Interviewer: The target is a DUF4276 family protein from Pseudomonadota: MIRLGISVEGATEREFVTRVLAPVLAQNQVFASPIDMRGRVSLERIDKELSKLMAMFDHVTTFYDFYGFHKRPPGDVYALEDAINGLVPEDKRHRFTPYVQQYEFEALVLAVPGHA

The starting design is an 85-residue minibinder: NLFEEFLDANWEKMVKFLSSNLSKDEKEELEEFFKEMLEEFEEYLEENPDLSPDVKEELKEEFYEMLDTFKPAVDLFNRILKAIQ

Modelled complex:
Amino acid sequence: MIRLGISVEGATEREFVTRVLAPVLAQNQVFASPIDMRGRVSLERIDKELSKLMAMFDHVTTFYDFYGFHKRPPGDVYALEDAINGLVPEDKRHRFTPYVQQYEFEALVLAVPGHA
Amino acid sequence: NLFEEFLDANWEKMVKFLSSNLSKDEKEELEEFFKEMLEEFEEYLEENPDLSPDVKEELKEEFYEMLDTFKPAVDLFNRILKAIQ
């Protein structure tokens, strides 16, 4: 049984975690709780809050939007995940899984109507 | 509306598929599942004669966008399971 904290940016991601991720993870004895950062994240905001999250859960992961990331450093999605991972002390990284997704619902919806 | 009806009707199937493939690192199975879901959605759209071709195309694009939400779910699940084991 693993308590998993999933850091998200807002209500849309929180609902996705609750409706999609949590039920599937629970079948593998992983009990996920979404933690809403209440807005777009930056490395500075993540750094400020991450130690609290890691103290509350057995494992912590993120679910952040690549394109909406504030003050995003140069590089691709993997470079951003590496930067986020670097915020965690090396002795605690085995309890942390940074994840950044590239397909934001709002961005995809706006891009699709513009095909004409 | 039609998209939401299709999603509601197939929600448990989508969750069950993700649960069955959570521990697998096979991109091809996920892509086959999405292809099957798209084919079912296209059949569902064709069963509605009141839809114009433009509306059908727009609904298919919305469906593609919803399926893209499930791609990160599989990827994230695999990373979590590997990290916890």

What is the site like?

Designer: Target helices supply Phe16, Val20, Leu21, Val24 and Leu25, and strands supply Ile2, Leu4, Thr61, Phe63 and Tyr99. This largely hydrophobic surface also includes polar residues such as His59, Glu81 and Thr97. All structures and outcomes here are computed, and none is backed by an experiment.

Interviewer: The first round changes glutamate 65 to serine and isoleucine 84 to valine, both in the binder's third helix. What do the old residues touch, and what happens?

Designer: The starting design has no reliable placement on the target, so no contacts can be assigned. The predicted effect is neutral. The variant cannot be placed either, and the start remains the parent sequence, on which changes are tried.

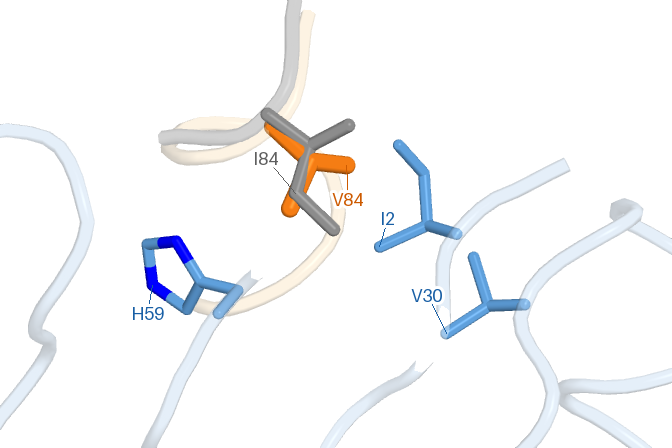
Isoleucine 84 to valine near target Ile2, Val30 and His59, with the old side chain gray, the new one orange and target residues blue. Throughout, dashed lines are the polar contacts of just the one model drawn; only those that persist from model to model count as bonds in the text.

Interviewer: What about leucine 76 to isoleucine and phenylalanine 77 to leucine, in that same unplaced helix?

Designer: The predicted effect is positive, and this becomes the parent sequence. The binder now settles on the site, with its Ile76 against target Leu21, Thr61, Phe63 and Tyr99, and its Leu77 against target Leu21, Val24 and Leu25. Both positions stay hydrophobic, so shape probably matters, though neither change can be credited alone.

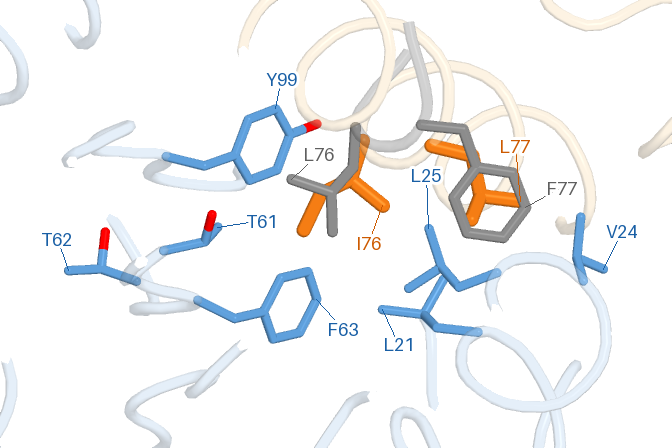
Leucine 76 to isoleucine and phenylalanine 77 to leucine, with target Leu21, Leu25 and Phe63.

Interviewer: Next are phenylalanine 70 to glutamate and proline 72 to valine.

Designer: The phenylalanine touches target Leu108, and the proline target Tyr103. The pair is predicted to be neutral and is not kept. Binder Glu70 has no lasting contact, but Val72 adds target Phe63 and binder Thr69 takes over Leu108, so gains may offset the loss.

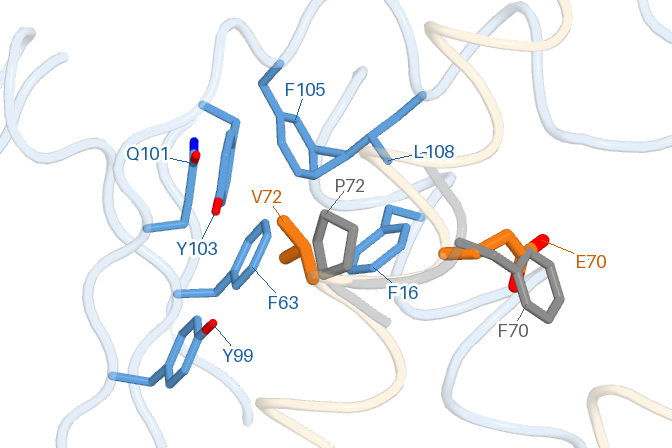
Proline 72 to valine and phenylalanine 70 to glutamate, with target Phe63, Tyr103 and Leu108.

Interviewer: And lysine 16 to tyrosine with isoleucine 76 to lysine?

Designer: Binder Lys16, in the first helix, has no regular partner, while Ile76 sits among target Leu21, Thr61, Phe63 and Tyr99. Here the predicted effect is negative. The binder loses its defined placement, plausibly because burying a charge in that hydrophobic pocket is costly.

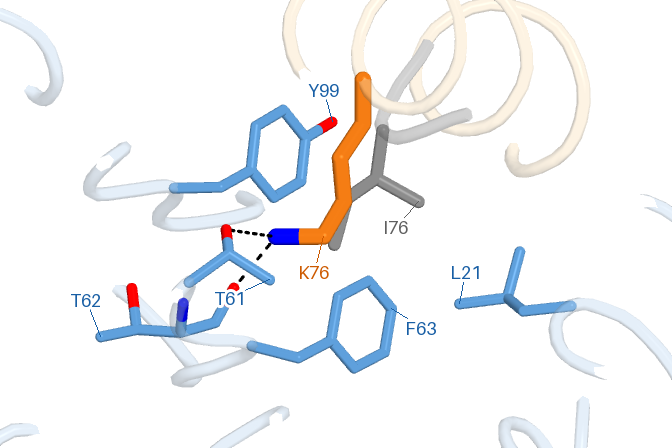
Isoleucine 76 to lysine, with target Leu21, Thr61, Phe63 and Tyr99.

Interviewer: How about isoleucine 76 to valine with isoleucine 84 to leucine?

Designer: Binder Ile76 occupies that pocket, and Ile84 meets target Ile2, Val30 and His59. The prediction is essentially unchanged, so the parent sequence stays. The leucine keeps the same partners, the valine loses target Thr61, and binder Val15 gains target Pro23. Similar aliphatic side chains seem tolerated.

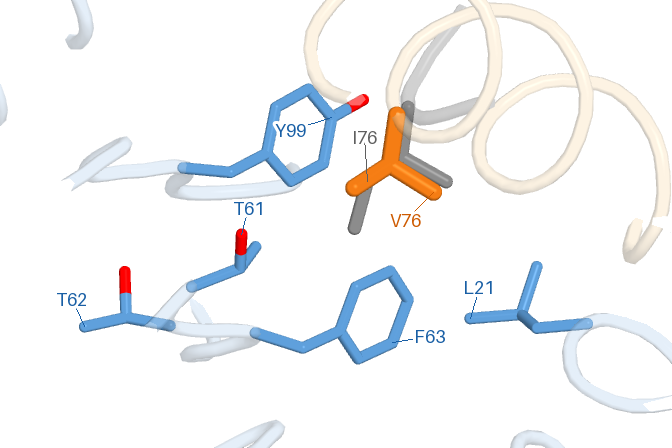
Isoleucine 76 to valine, with target Leu21, Thr61, Phe63 and Tyr99.

Interviewer: What comes of alanine 73 to lysine and arginine 79 to glutamate?

Designer: The alanine rests on target Phe16. The arginine forms a salt bridge with target Glu81 and lies along Thr97 and Tyr99. The predicted effect is negative, leaving no dependable placement. Either a bulky charge beside the phenylalanine or an acid facing another acid could be responsible.

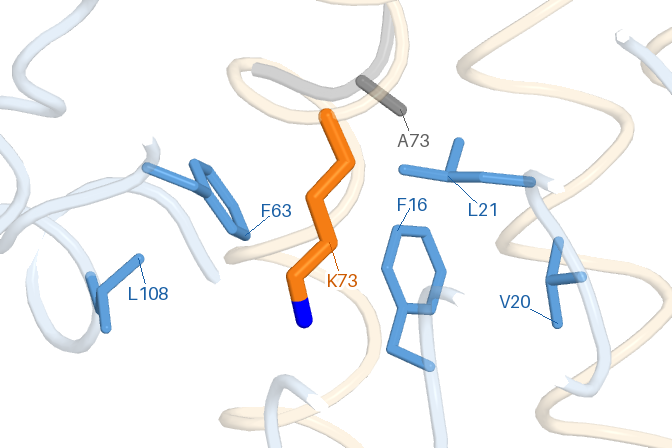
Alanine 73 to lysine, with target Phe16, Val20 and Leu21.

Interviewer: Then arginine 79 to aspartate and leucine 81 to histidine?

Designer: The arginine holds that salt bridge, and the leucine touches target Leu25 and Asn28. This round comes out negative, and the model cannot settle the binder. Charge repulsion and poorer hydrophobic packing are both plausible causes.

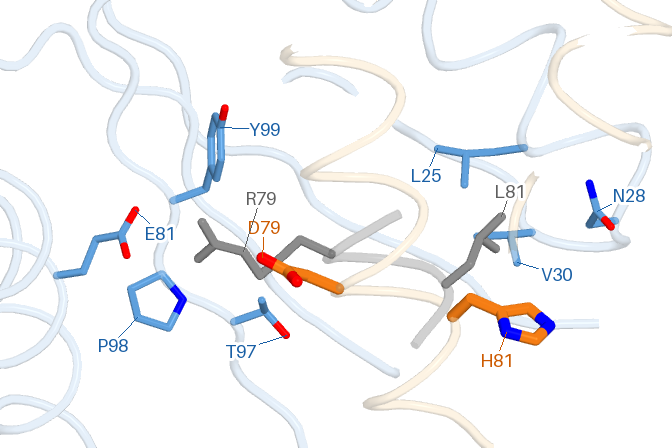
Arginine 79 to aspartate and leucine 81 to histidine, with target Leu25, Asn28 and Glu81.

Interviewer: What does methionine 66 to tryptophan do?

Designer: This third-helix methionine has no persistent target contact. The predicted effect is neutral, and the change is dropped. Binder Val15 gains target Pro23, but the tryptophan finds no steady partner, so its bulk apparently goes unused.

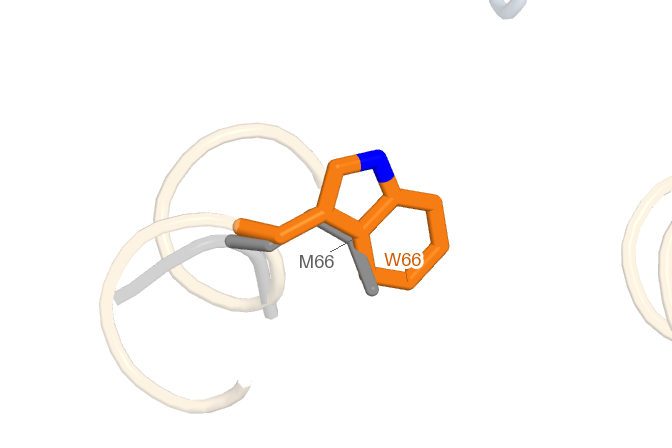
Methionine 66 to tryptophan, with the old binder laid onto the new pose and no target residue close enough to draw.

Interviewer: And arginine 79 to threonine with isoleucine 80 to lysine?

Designer: The arginine pairs with target Glu81, and the isoleucine nestles against target Leu4, Leu25 and Thr61. The predicted effect is strongly negative. No reliable placement remains, perhaps because the pair both removes a salt bridge and puts a charge on a largely nonpolar patch.

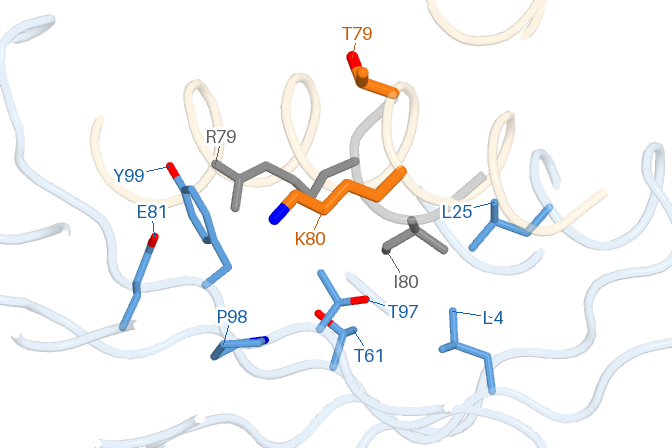
Isoleucine 80 to lysine and arginine 79 to threonine, with target Leu4, Leu25, Thr61 and Glu81.

Interviewer: What about proline 72 to isoleucine and alanine 83 to lysine?

Designer: The proline contacts target Tyr103, while the alanine only grazes target His59 and Thr97. The prediction is positive, and both changes enter the parent sequence. Binder Ile72 adds target Phe63. Binder Lys83 lies against target His59 and His94 and hydrogen-bonds to the backbone of Arg93 and Phe96, although binder Ile80 loses target Leu25. Lysine's reach and the removal of a helical proline may both help.

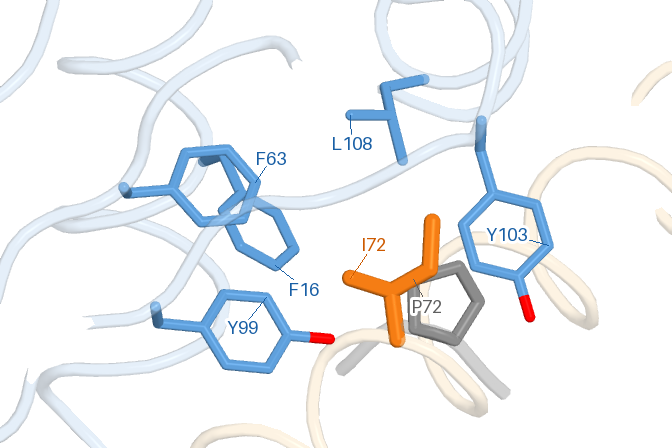
Proline 72 to isoleucine, with target Phe63 and Tyr103.

Interviewer: Next are glutamate 65 to asparagine and arginine 79 to tyrosine.

Designer: The glutamate touches target Ala107 and Ala111, and the arginine engages target Glu81, Thr97, Tyr99 and the Pro98 backbone. Together the changes have a negative predicted effect. The asparagine shifts to target Leu110, and the tyrosine keeps all but the salt bridge. That loss may matter, but other contacts rearrange too, with binder Asp75 releasing target Tyr99.

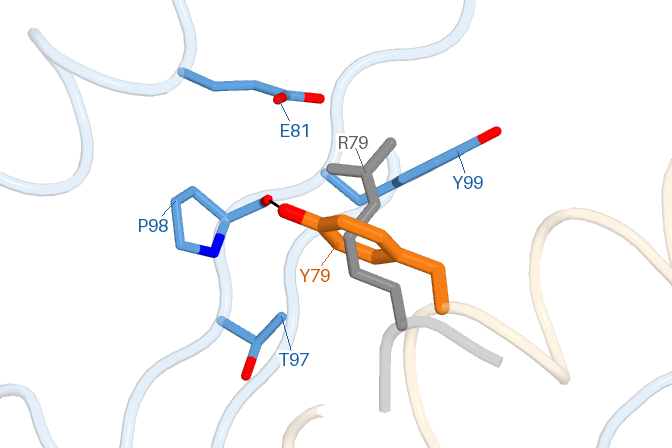
Arginine 79 to tyrosine, with target Glu81, Thr97, Pro98 and Tyr99.

Interviewer: How does alanine 73 to leucine fare?

Designer: The alanine sits against target Phe16, and the predicted effect of replacing it is negative. Leucine additionally reaches target Val20 and Leu21, but binder Thr69, Ile72 and Arg79 lose their respective contacts with target Phe16, Phe63 and Pro98. The larger side chain probably nudges the helix out of position.

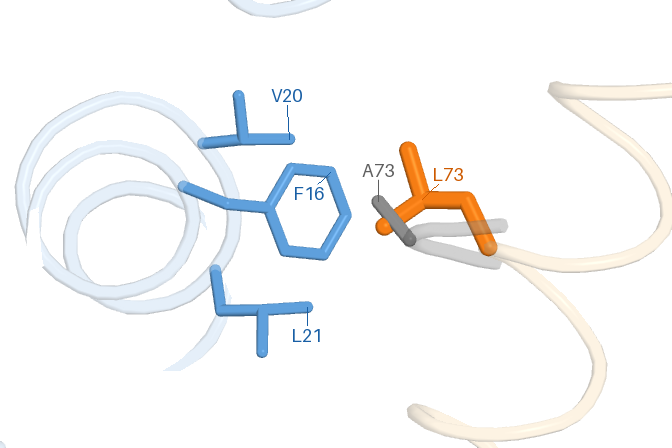
Alanine 73 to leucine, with target Phe16, Val20 and Leu21.

Interviewer: And threonine 69 to leucine with isoleucine 80 to valine?

Designer: The threonine meets target Phe16 and Leu108, and the isoleucine target Leu4 and Thr61. With a neutral predicted effect, the parent sequence stands. The leucine adds target Phe105 and the valine target Thr97, so both appear to fit without offering a net advantage.

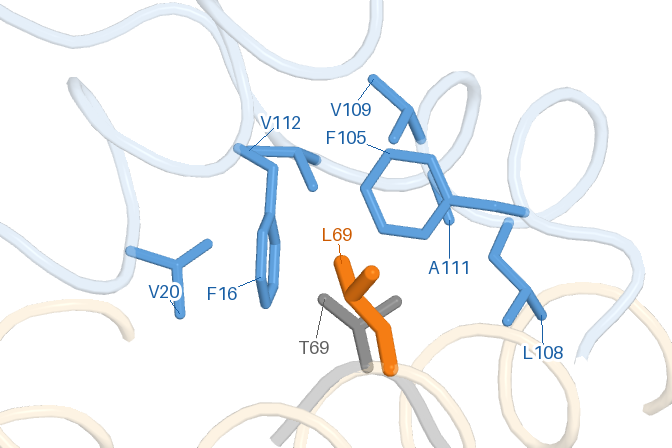
Threonine 69 to leucine, with target Phe16, Phe105 and Leu108.

Interviewer: What happens with methionine 66 to leucine?

Designer: The methionine still lacks a steady partner. The predicted effect is positive, and the change is carried forward. Leucine only brushes target Leu110, so the contacts do not really explain the gain.

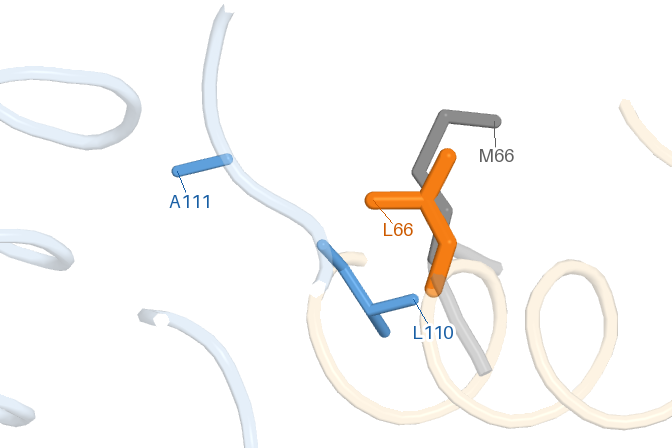
Methionine 66 to leucine, with target Leu110 and Ala111.

Interviewer: Then leucine 7 to phenylalanine and isoleucine 80 to leucine?

Designer: Binder Leu7, in the first helix, makes no lasting contact, while Ile80 touches target Leu4 and Thr61. The round is negative in the prediction. The phenylalanine finds no partner, the new leucine adds target Thr97, and binder Ile76 loses target Thr61. Position 80 may prefer branching near the backbone, as in isoleucine and valine, though the change at 7 could contribute.

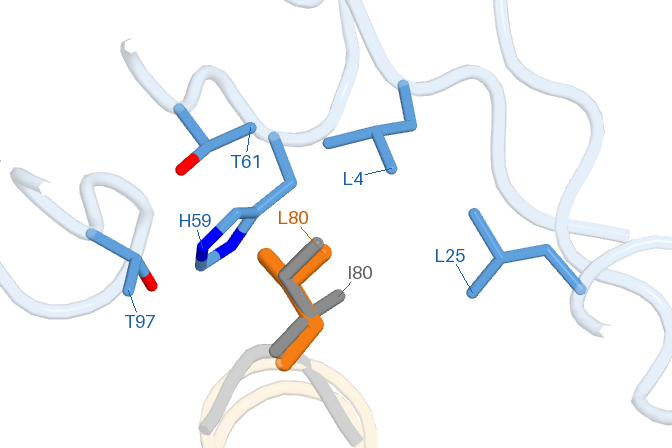
Isoleucine 80 to leucine, with target Leu4, Thr61 and Thr97.

Interviewer: What about isoleucine 76 to tryptophan and arginine 79 to methionine?

Designer: The isoleucine fills the pocket around target Leu21 and Phe63, and the arginine bonds to target Glu81 and Pro98. The predicted effect is negative by a large margin. Tryptophan reaches target Ile6 and hydrogen-bonds to Thr61, but methionine retains only target Thr97, and binder Leu18, Thr69 and Ile72 lose contacts. Crowding and the lost polar bonds may outweigh the gains.

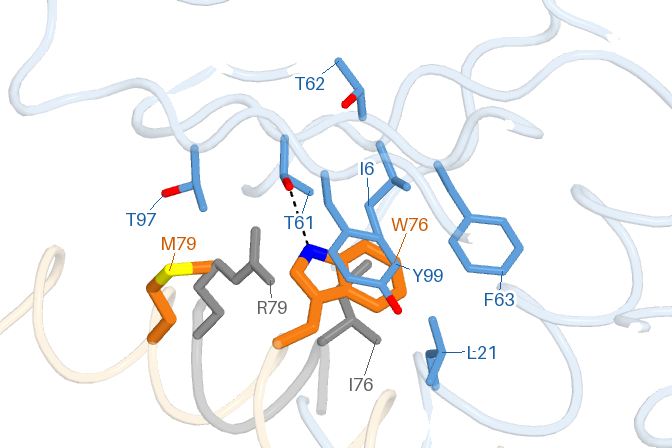
Isoleucine 76 to tryptophan and arginine 79 to methionine, with target Ile6, Thr61, Phe63 and Thr97.

Interviewer: And aspartate 75 to leucine?

Designer: The aspartate lies against target Tyr99 and hydrogen-bonds to it. This change has a negative predicted effect. Leucine touches target Tyr103 instead, which apparently cannot make up for the hydrogen bond.

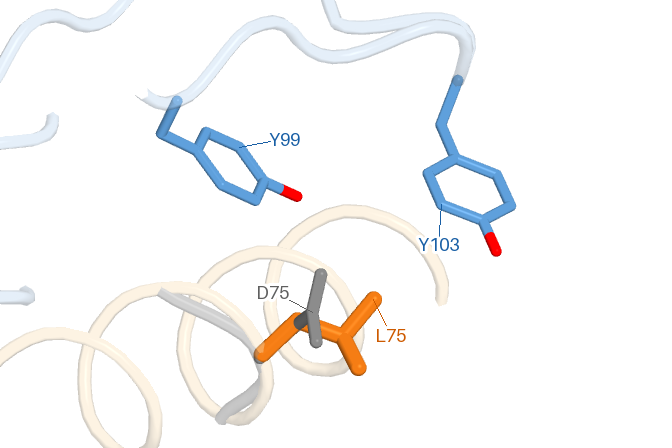
Aspartate 75 to leucine, with target Tyr99 and Tyr103.

Interviewer: How about valine 15 to isoleucine and aspartate 68 to glutamate?

Designer: The valine, in the first helix, skims target Pro23, Val24 and Gln27, while the aspartate, in the third, has no stable contact. The effect is predicted to be positive, and both join the parent sequence. The isoleucine lightly touches target Arg19, Val20, Pro23 and Val24, and the glutamate has no steady target partner. Such faint contacts leave the cause unclear.

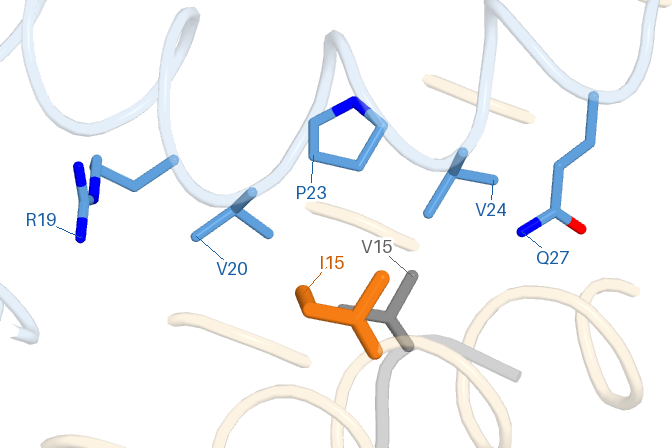
Valine 15 to isoleucine, with target Arg19, Val20, Pro23 and Val24.

Interviewer: What comes of threonine 69 to leucine and isoleucine 72 to glycine?

Designer: The threonine contacts target Phe16 and Leu108, and the isoleucine now meets target Phe63 and Phe105. The predicted effect is negative. Leucine trades Phe16 for Phe105, glycine merely grazes target Tyr99 and Tyr103, and binder Phe70 and Asp75 lose packing. Since leucine at 69 is tolerated in another pairing, the likelier cause is glycine, which lacks a side chain and tends to loosen helices.

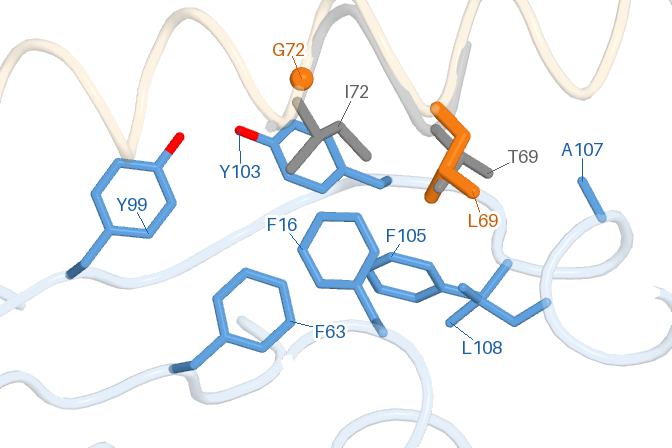
Threonine 69 to leucine and isoleucine 72 to glycine, with target Phe16, Phe63 and Phe105.

Interviewer: Which design is best overall?

Designer: It is this one: NLFEEFLDANWEKMIKFLSSNLSKDEKEELEEFFKEMLEEFEEYLEENPDLSPDVKEELKEEFYELLETFKIAVDILNRILKKIQ

It carries Ile15, Leu66, Glu68, Ile72, Ile76, Leu77 and Lys83. It is predicted to be far better than the start, with a confidently modelled interface.

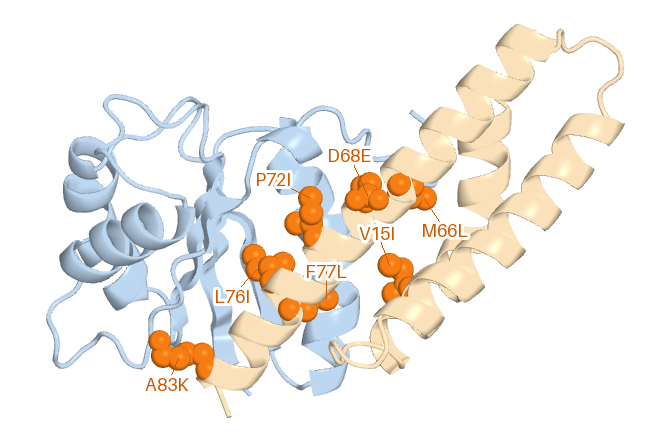
The whole final complex, with the target pale blue, the binder pale orange and side chains that differ from the start as orange spheres.

Interviewer: So what does this target want from a binder?

Designer: The predictions favor a hydrophobic face on the binder's third helix, with Ile72, Ile76, Leu77, Ile80, Leu81 and Ile84 covering the site and a small Ala73 against target Phe16. Binder Thr69 and Phe70 extend that face, while Trp11, Leu18, Ser19 and Leu22 add support along the target helix from Arg19 to Gln27.

They also favor specific polar partners: binder Asp75 for target Tyr99, binder Arg79 for target Glu81, and binder Lys83 for the target backbone at Arg93 and Phe96.

They disfavor extra bulk at binder position 73 and losing the hydrogen bond at 75. Paired changes also argue, less directly, against charge at 73, 76 or 80, tryptophan at 76, leucine at 80, glycine at 72 and replacing Arg79. A larger side chain can touch more of the target and still give a poorer predicted interface.